# Shaping a nanobody against tRNA pseudouridine synthase A

The target is tRNA pseudouridine synthase A: MSERTVQLVVSYDGTNYAGWQIQNDQPTIQESIETALLSITGEKIRVTGSGRTDSGVHAIGQVVSFRTESKLSADVLRRALNAELPADIVVRSSRNAASHFNAIDCAIKKRYRYLVQEGRVNDVFSRQYAWFVKKELDFDAMQAAAQHLIGEHDFASFEAAGSERVSTVRHVYDLEVLKSERHEFDKIAIEVEANGFLYNMVRIIVGTLVEVGKGKRPPEWVAEVLAAKDRTIGGMTAPAHGLYLLRVDYPESCWLD

The starting nanobody, numbered sequentially along its chain, is: QVQLQESGGGLVQAGDSLRLSCAASGRTFSDLRMGWFRQAPGKEREFVAASGEYDYYADSVKGRFTISRNNAKNTVYLQMNSLKPEDTAVYYCVARDKDESGYVGLPSGWDYWGQGTQVTVSS

The two are predicted to dock like this:
């Protein structure tokens, strides 16, 4: 067999895309990558992305897998893809993966970042990359509230309506509320790492924490939201444009090189 | 809501074969990733096999067990050949949305579980 599995790490600005997943007559990240692969290899390749990001959601470290009969090295594929892809999509790294590697099936945890820009005046240069909240937010209250969500819980209150999933139990390994001097000036970064996420879960967590940050609810309210198992109790779903898929982690046995 | 019903378990001798079946209902079968776990008495649930773009197998069963599916019958199968006493366990059919990311080798990667069917392999 000359077929092999390739893993890519891809960054993209989601602003001008209707999300990851291919849709009729809409620009998508998946289709852009598949079209570039067809141009480079002559193969009609279907790619698998580790997470379906919604319209307007960004990625720093989306993981992509596909099979190919191409003789081009993984590094040559990366360079060729970057020459073909639009400027808002970039392949950061590439590698040969074990034949059993699949970006969906092998993923053991994911990490997201959400950027909130607080205060009285919008930073116009980040309008498509952070959620402007016209209020000074209580950082310490948001940190205290976030602690209630760490661990294994039923996150039914943090799932968008219309989901078909039965199990809403997830394990949140880490949830941090960070000041922007580390992550971009004058912003609050909310980072969450879990074994998996419900539909819109990160955006609902952020919306709920921002209610605490506004002083509308005390930090303990987040524990009440979690316990209620009712989506209508928590905060709004934060806008897509503040959300980034940071990375997806895999067992070391997935790599050949 | 997905419902899973296993069948085909029983008592066999070492070296024998068995075929387990699992019928799924409640959702479009082609949208489901299907698999099998097992649990021996006093042990944790252990990954056996998963069917998808690739078929995944635990090292302990690779080459002996084969997972397959029949979409027209909404059924996944586990063909177990060259059975050994250490294969004795309750076998669980498992499912999840095919596009849901999660490690197939861990129980936490699966949302739906059947009731299980007993397989006993005598020496």
């Amino acid at each position: 067999m000359s077929e092999r599995t390739v893993q890519l790490v891809v960054s993209y600005d989601g602003t001008n895309y209707a999300g990851w997943q291919i849709q009729n007559d809409q620009p998508t990240i998946q289709e852009s990558i598949e079209t570039a692969l067809l141009s480079i290899t002559g193969e009609k390749i279907r790619v698998t992305g580790s997470g379906r990001t919604d319209s307007g959601v960004h990625a720093i470290g989306q993981v992509v897998s596909f099979r190919t009969e191409s003789k081009l090295s993984a590094d040559v594929l990366r360079r060729a893809l970057n020459a073909e892809l639009p400027a808002d999509i970039v392949v950061r790294s590439s590698r040969n993966a074990a034949s059993h590697f699949n970006a969906i099936d092998c993923a053991i945890k994911k990490r997201y970042r959400y950027l909130v820009q607080e205060g009285r005046v919008n930073d116009v240069f980040s309008r498509q990359y952070a959620w402007f909240v016209k209020k000074e937010l209580d950082f310490d209250a948001m940190q205290a509230a976030a602690q209630h969500l760490i661990g294994e819980h039923d996150f039914a209150s943090f799932e968008a309506a219309g989901s078909e999933r039965v199990s809403t139990v997830r394990h949140v390994y880490d949830l941090e509320v960070l000041k922007s001097e580390r992550h971009e000036f004058d912003k609050i970064a909310i980072e969450v790492e879990a074994n998996g996420f419900l539909y819109n879960m990160v955006r609902i967590i952020v919306g709920t924490l921002v209610e605490v940050g506004k002083g509308k609810r005390p930090p303990e309210w987040v524990a009440e939201v979690l316990a209620a198992k009712d989506r209508t109790i928590g905060g709004m779903t934060a806008p897509a444009h503040g959300l980034y898929l940071l990375r997806v982690d895999y067992p070391e046995s997935c790599w050949l090189d | 809501q997905v419902q899973l019903q296993e069948s085909g378990g029983g008592l066999v001798q070492a070296g024998d074969s068995l075929r387990l079946s699992c019928a799924a209902s409640g959702r479009t079968f082609s949208d489901l990733r299907m698999g099998w776990f097992r649990q021996a008495p006093g042990k944790e649930r252990e990954f056996v096999a998963a069917s998808g773009e690739y078929d995944y197998y635990a090292d302990s069963v690779k080459g002996r067990f084969t997972i397959s599916r029949n979409n027209a019958k909404n059924t996944v199968y586990l063909q177990m050949n060259s059975l050994k006493p250490e294969d004795t366990a309750v076998y669980y059919c498992v499912a999840r949305d095919k596009d849901e990311s999660g490690y197939v080798g861990l129980p936490s990667g699966w949302d739906y579980w059947g009731q299980g069917t007993q397989v006993t392999v005598s020496s």

Nothing here is measured: all structures and binding effects are computational predictions.

## CDR3 near target R52 and I104

Can the D99T, S108G mutant out-bind the starting nanobody, our template? No, it is predicted to tie. In CDR3, D99 lies against target R52 and forms a salt bridge with it. Threonine keeps the packing and offers a hydrogen bond instead, so the charge may be dispensable. Binder position 108 only grazes target N195 either way, while binder Y56 gains contact with target C106. The template stays.

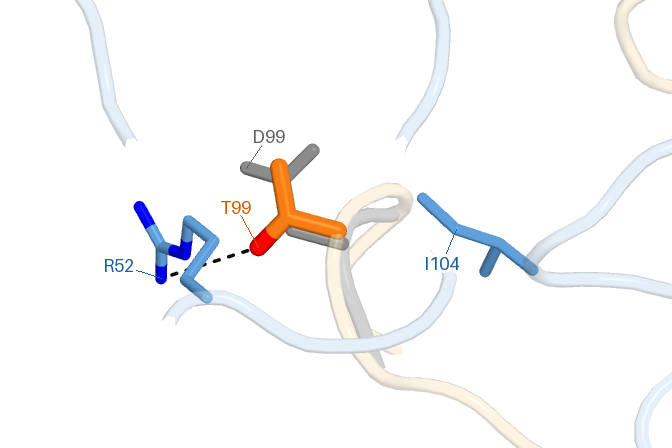
D99T beside target R52 and I104, with the old side chain gray, the new one orange and target residues blue. Each close-up shows one of several predicted models, with close polar atoms joined by dashes; only those that persist from model to model count as bonds in the text.

Do E100R and S101A reduce the binder's predicted affinity? Yes, they reduce it. In the template, E100 pairs with target R165, while S101 rests on target I104 and hydrogen-bonds to the backbone there and at S50. The mutant cannot be placed reliably, so we can only infer that facing arginine with arginine, removing the serine hydroxyl, or both are costly.

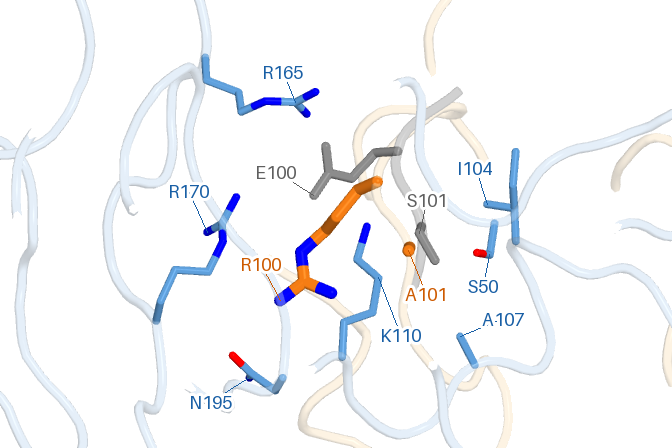
E100R and S101A near target S50, I104 and R165.

Does the G102E, S108Y mutant retain less predicted affinity than the template? Yes, it retains less. Binder G102 bonds backbone to backbone with target I104, a close approach that may suit glycine. Tyrosine also adds bulk near target N195. With no trustworthy model of the complex, neither substitution can be singled out.

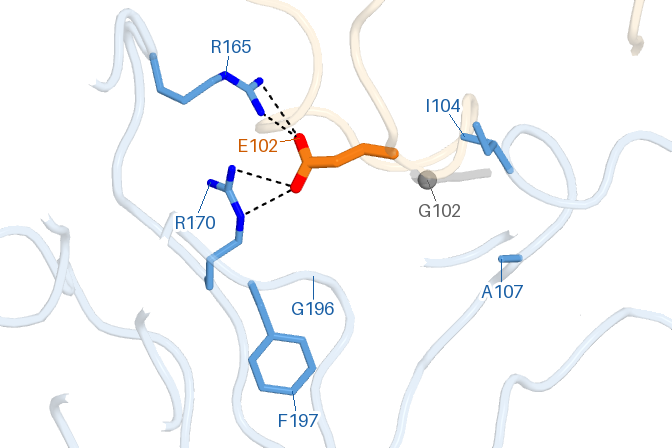
G102E among target I104, R165, R170 and F197.

## CDR2 and CDR3 around target D105

Is Y54Q with S108Y harmful or helpful? Harmful, the prediction suggests. In CDR2, Y54 leans against target R67, and glutamine lacks the aromatic face that suits an arginine neighbour. The mutant's placement is uncertain, and although S108Y appears in both this mutant and the previous one, neither tests it alone.

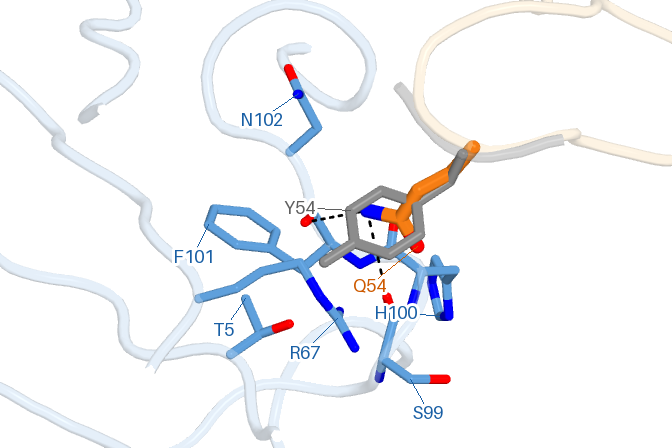
Y54Q near target R67, H100 and N102.

Can the Y54A, R96L mutant out-bind the template? No, its computed binding falls short. Alanine removes the ring beside target R67, and leucine in CDR3 cannot reproduce the salt bridge from binder R96 to target D105. Either loss could matter, but there is no dependable structure to consult.

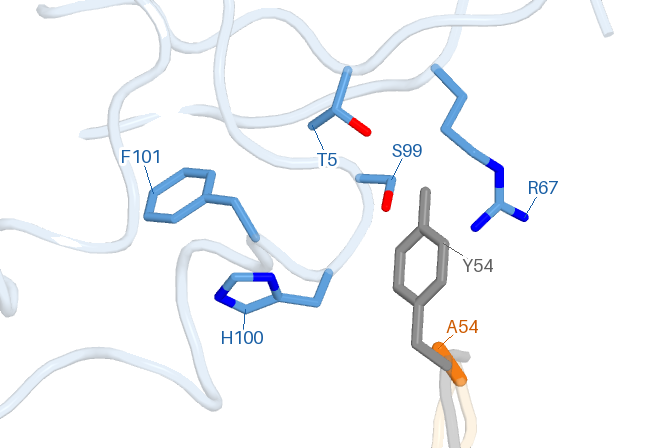
Y54A, laid onto the earlier design's pose, near target R67 and H100.

Do Y56S and D99I reduce the expected affinity? Yes, they lower it. Y56 in CDR2 covers target H100 and D105 and hydrogen-bonds to the H100 backbone, a reach that serine probably cannot match. Isoleucine also gives up the charge that pairs with target R52. No clear binding arrangement emerges to separate these effects.

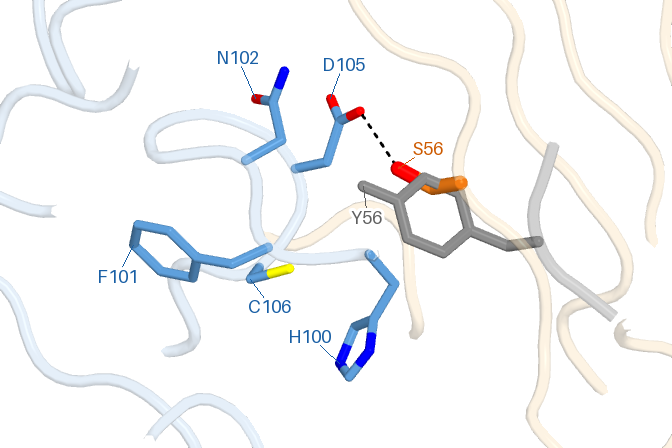
Y56S beside target H100, D105 and C106.

Does the G52S, E53H mutant retain less affinity than the template? No, it is predicted to hold far more. Previously, binder G52 has no stable contact and E53 hydrogen-bonds to target N102. Now S52 hydrogen-bonds to target D105, while H53 nestles against target N102, I104 and D105, bonding to that aspartate through both backbone and side chain.

Binder Y56 also gains a hydrogen bond to target D105, although R33 in CDR1 loses its salt bridge there. Surrounding a carboxylate with donors while removing a nearby negative charge plausibly explains the gain. Both substitutions enter the template.

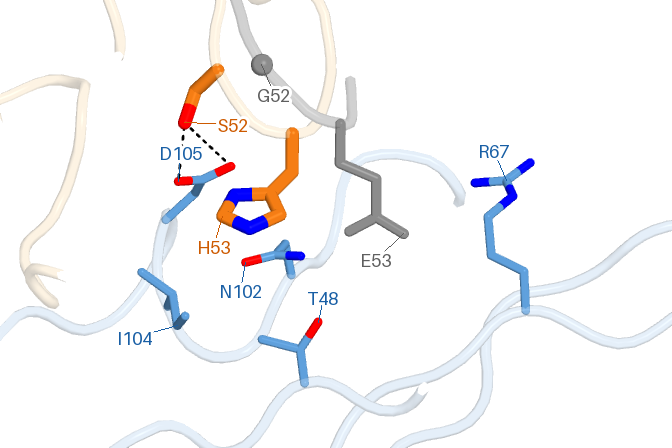
G52S and E53H with target N102, I104 and D105.

## The loops along target H100 to K110

Is E100Y with S101W harmful or helpful? Harmful, by the computation. In this template, E100 only brushes target I104, R170 and F197, while S101 touches target I104 and bonds to the target S50 backbone. The new tyrosine lies against target R165, and the tryptophan against target A107, K109, K110 and G196. This packing may not repay the loss of serine's hydrogen bond, and the template stays.

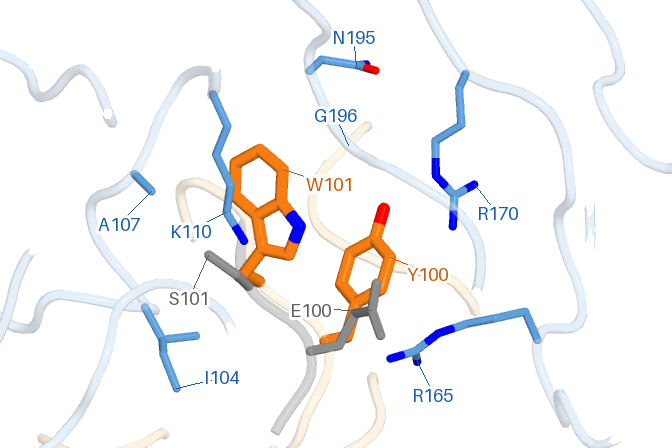
E100Y and S101W near target A107, K110, R165 and G196.

Can the H53R, S101E mutant out-bind the template? No, it is predicted to fall far short. Arginine might seem a natural partner for target D105, but it may not reproduce histidine's compact fit. Glutamate, meanwhile, cannot donate a hydrogen bond to the target S50 backbone as serine can. These remain inferences, because the mutant's position is unresolved.

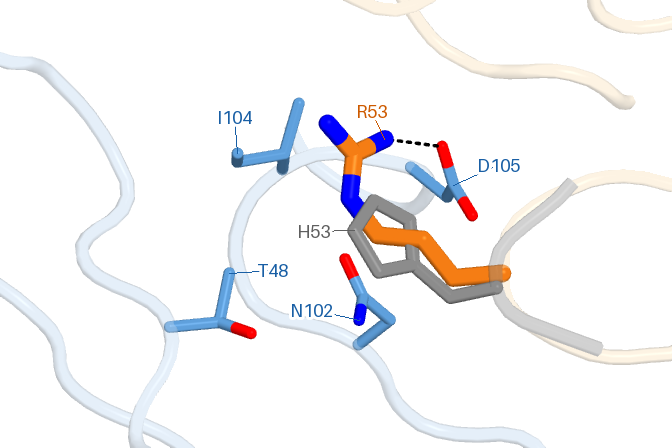
H53R near target N102, I104 and D105.

Do S52K and H53T reduce the modelled affinity? Yes, sharply. Both replace binder side chains that hydrogen-bond to target D105. Lysine may be too long despite its complementary charge, and threonine too small to span target N102, I104 and D105, though no reliable structure confirms this.

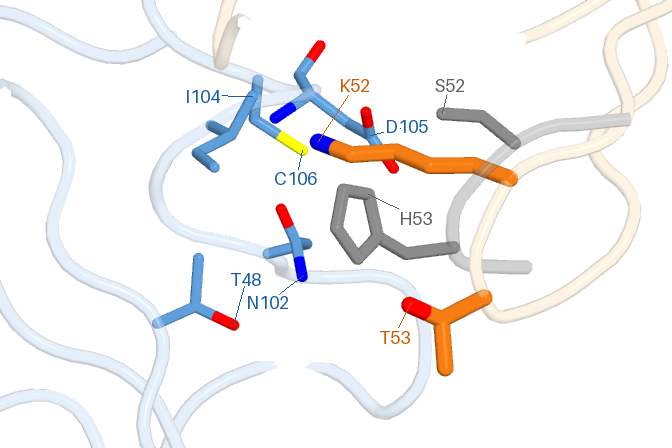
S52K and H53T, laid onto the earlier design's pose, beside target N102, I104 and D105.

Does the Y56Q, V104N mutant retain less predicted affinity than the template? Yes, far less. Binder Y56 hydrogen-bonds to target D105 and the H100 backbone, V104 pairs its backbone with that of D105, and both press against this aspartate. The mutant has no convincing placement, but polar amides may be poor replacements for these packing surfaces.

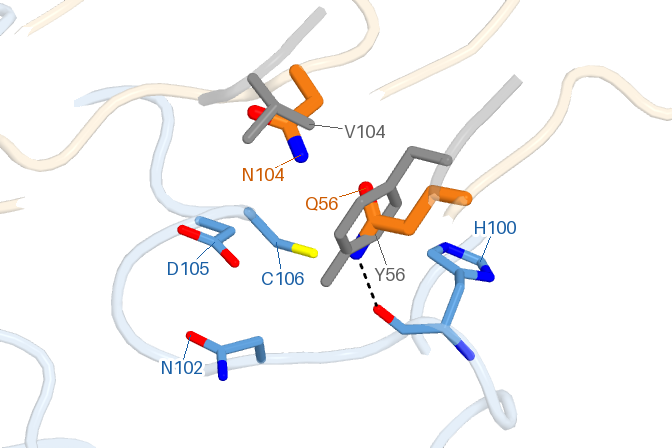
Y56Q and V104N around target H100, D105 and C106.

Is G102E with Y103W harmful or helpful? Very harmful, according to the prediction. The template's G102 and Y103 make backbone-to-backbone bonds with target I104 and A107, and the tyrosine contacts target C106, I108 and P251. In the mutant, E102 forms salt bridges with target R165 and R170, and W103 lies on target C106, A107 and I108, but both backbone bonds disappear.

The binder shifts, gaining contacts with target C106, V169 and N195, while its H53 leaves target I104 and its D99 leaves target R52. The new salt bridges seem unable to compensate for the disturbed alignment.

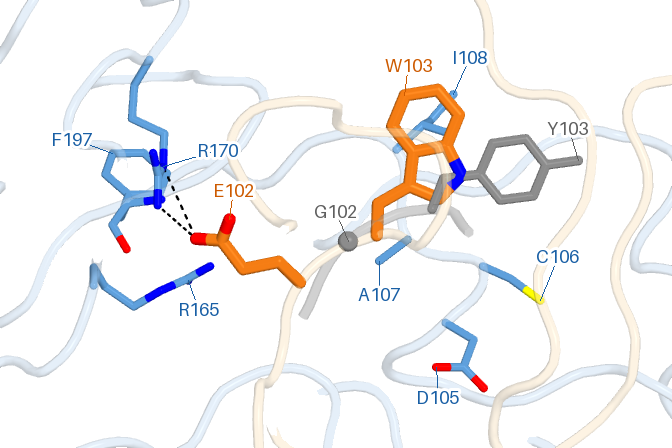
G102E and Y103W with target C106, A107, I108, R165 and R170.

## CDR3's flanks and CDR2

Can the K98R, S108D mutant out-bind the template? Yes, by a wide predicted margin. Binder K98 has no lasting contact, and R98 only skims target I104 and D105. Position 108 changes more: where serine grazes target N195, aspartate hydrogen-bonds to target H171 and Y173 and, through its backbone, to N195. These bonds may outweigh repulsion from nearby target E152, although the substitutions are not tested separately.

Elsewhere, binder R33 replaces R96 as the salt-bridge partner of target D105, and binder D111 gains contact with target S167. Both substitutions join the template.

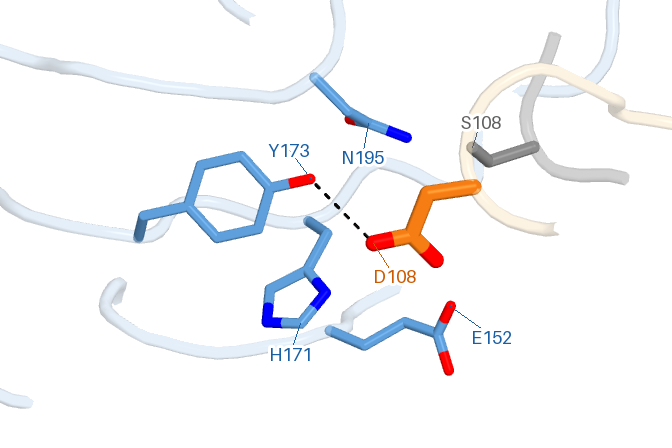
S108D among target E152, H171, Y173 and N195.

Do H53Y and E100I reduce the computed affinity? Yes, greatly. Tyrosine keeps the packing against target N102 and I104 and the backbone bond to D105, but loses histidine's side-chain bond and packing with that aspartate. Isoleucine merely brushes target I104, whereas this template's E100 forms a salt bridge with target R170.

Binder S101 and D108 also lose bonds to target K110 and Y173, and binder R96 takes over from R33 at target D105. New links from binder R27 to target E164 and from S101 to the target I104 backbone apparently do not make up the difference.

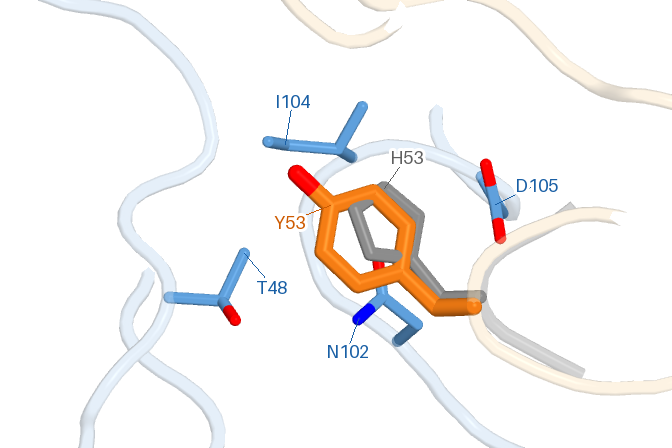
H53Y beside target N102, I104 and D105.

Does the D99L, Y112V mutant retain less affinity than the template? No, it is predicted to hold more. Here binder D99 rests against target R52 without a salt bridge, and leucine keeps that contact, perhaps at a lower cost in shedding water. Valine preserves binder Y112's contact with target V166 but loses its packing and hydrogen bond at target S167. The contacts alone do not explain the gain. Both substitutions are kept.

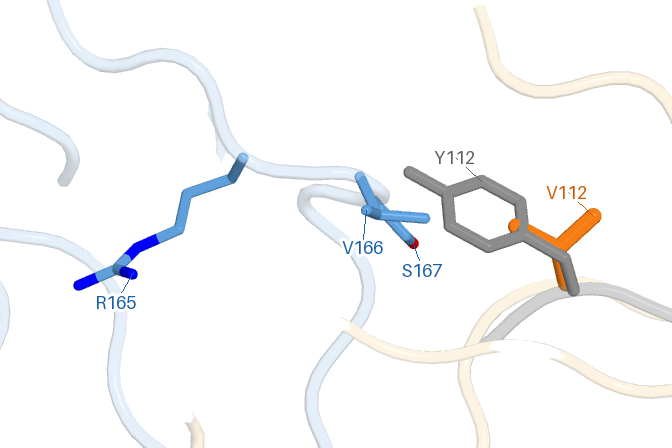
Y112V near target R165, V166 and S167.

## The whole interface

The best design overall carries G52S, E53H, K98R, D99L, S108D and Y112V, and is predicted to bind far better than the start: QVQLQESGGGLVQAGDSLRLSCAASGRTFSDLRMGWFRQAPGKEREFVAASSHYDYYADSVKGRFTISRNNAKNTVYLQMNSLKPEDTAVYYCVARDRLESGYVGLPDGWDVWGQGTQVTVSS

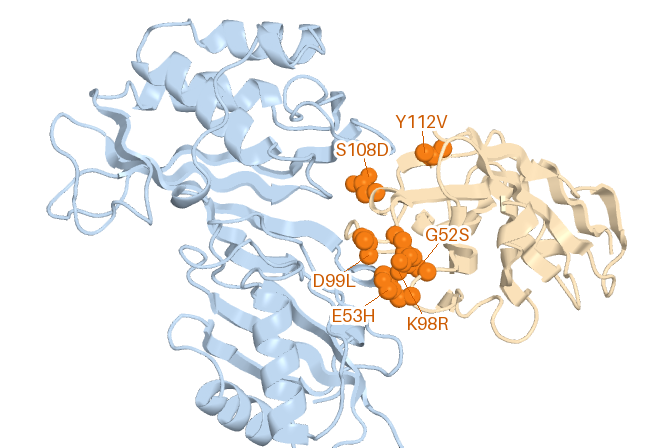
The final complex, with the target pale blue, the binder pale orange and side chains that differ from the start as orange spheres.

What does this target want from a binder? The predictions favor surrounding target D105 with well-fitted hydrogen-bond donors and packing surfaces: binder S52, H53, Y56 and V104, supported by the charge of R33. In CDR3, they favor small residues at 101 and 102 followed by Y103, preserving the backbone pairing with target I104, D105 and A107.

Farther along, they favor binder D108 facing target H171 and Y173, an acidic E100 near target R170, and aliphatic side chains at binder 99 and 112 against target R52 and V166. They disfavor replacing binder H53, removing the rings at 54 and 56, enlarging 101 or 102, and adding complementary charge at the expense of fit. Because the substitutions come in pairs, each single-position preference remains an inference.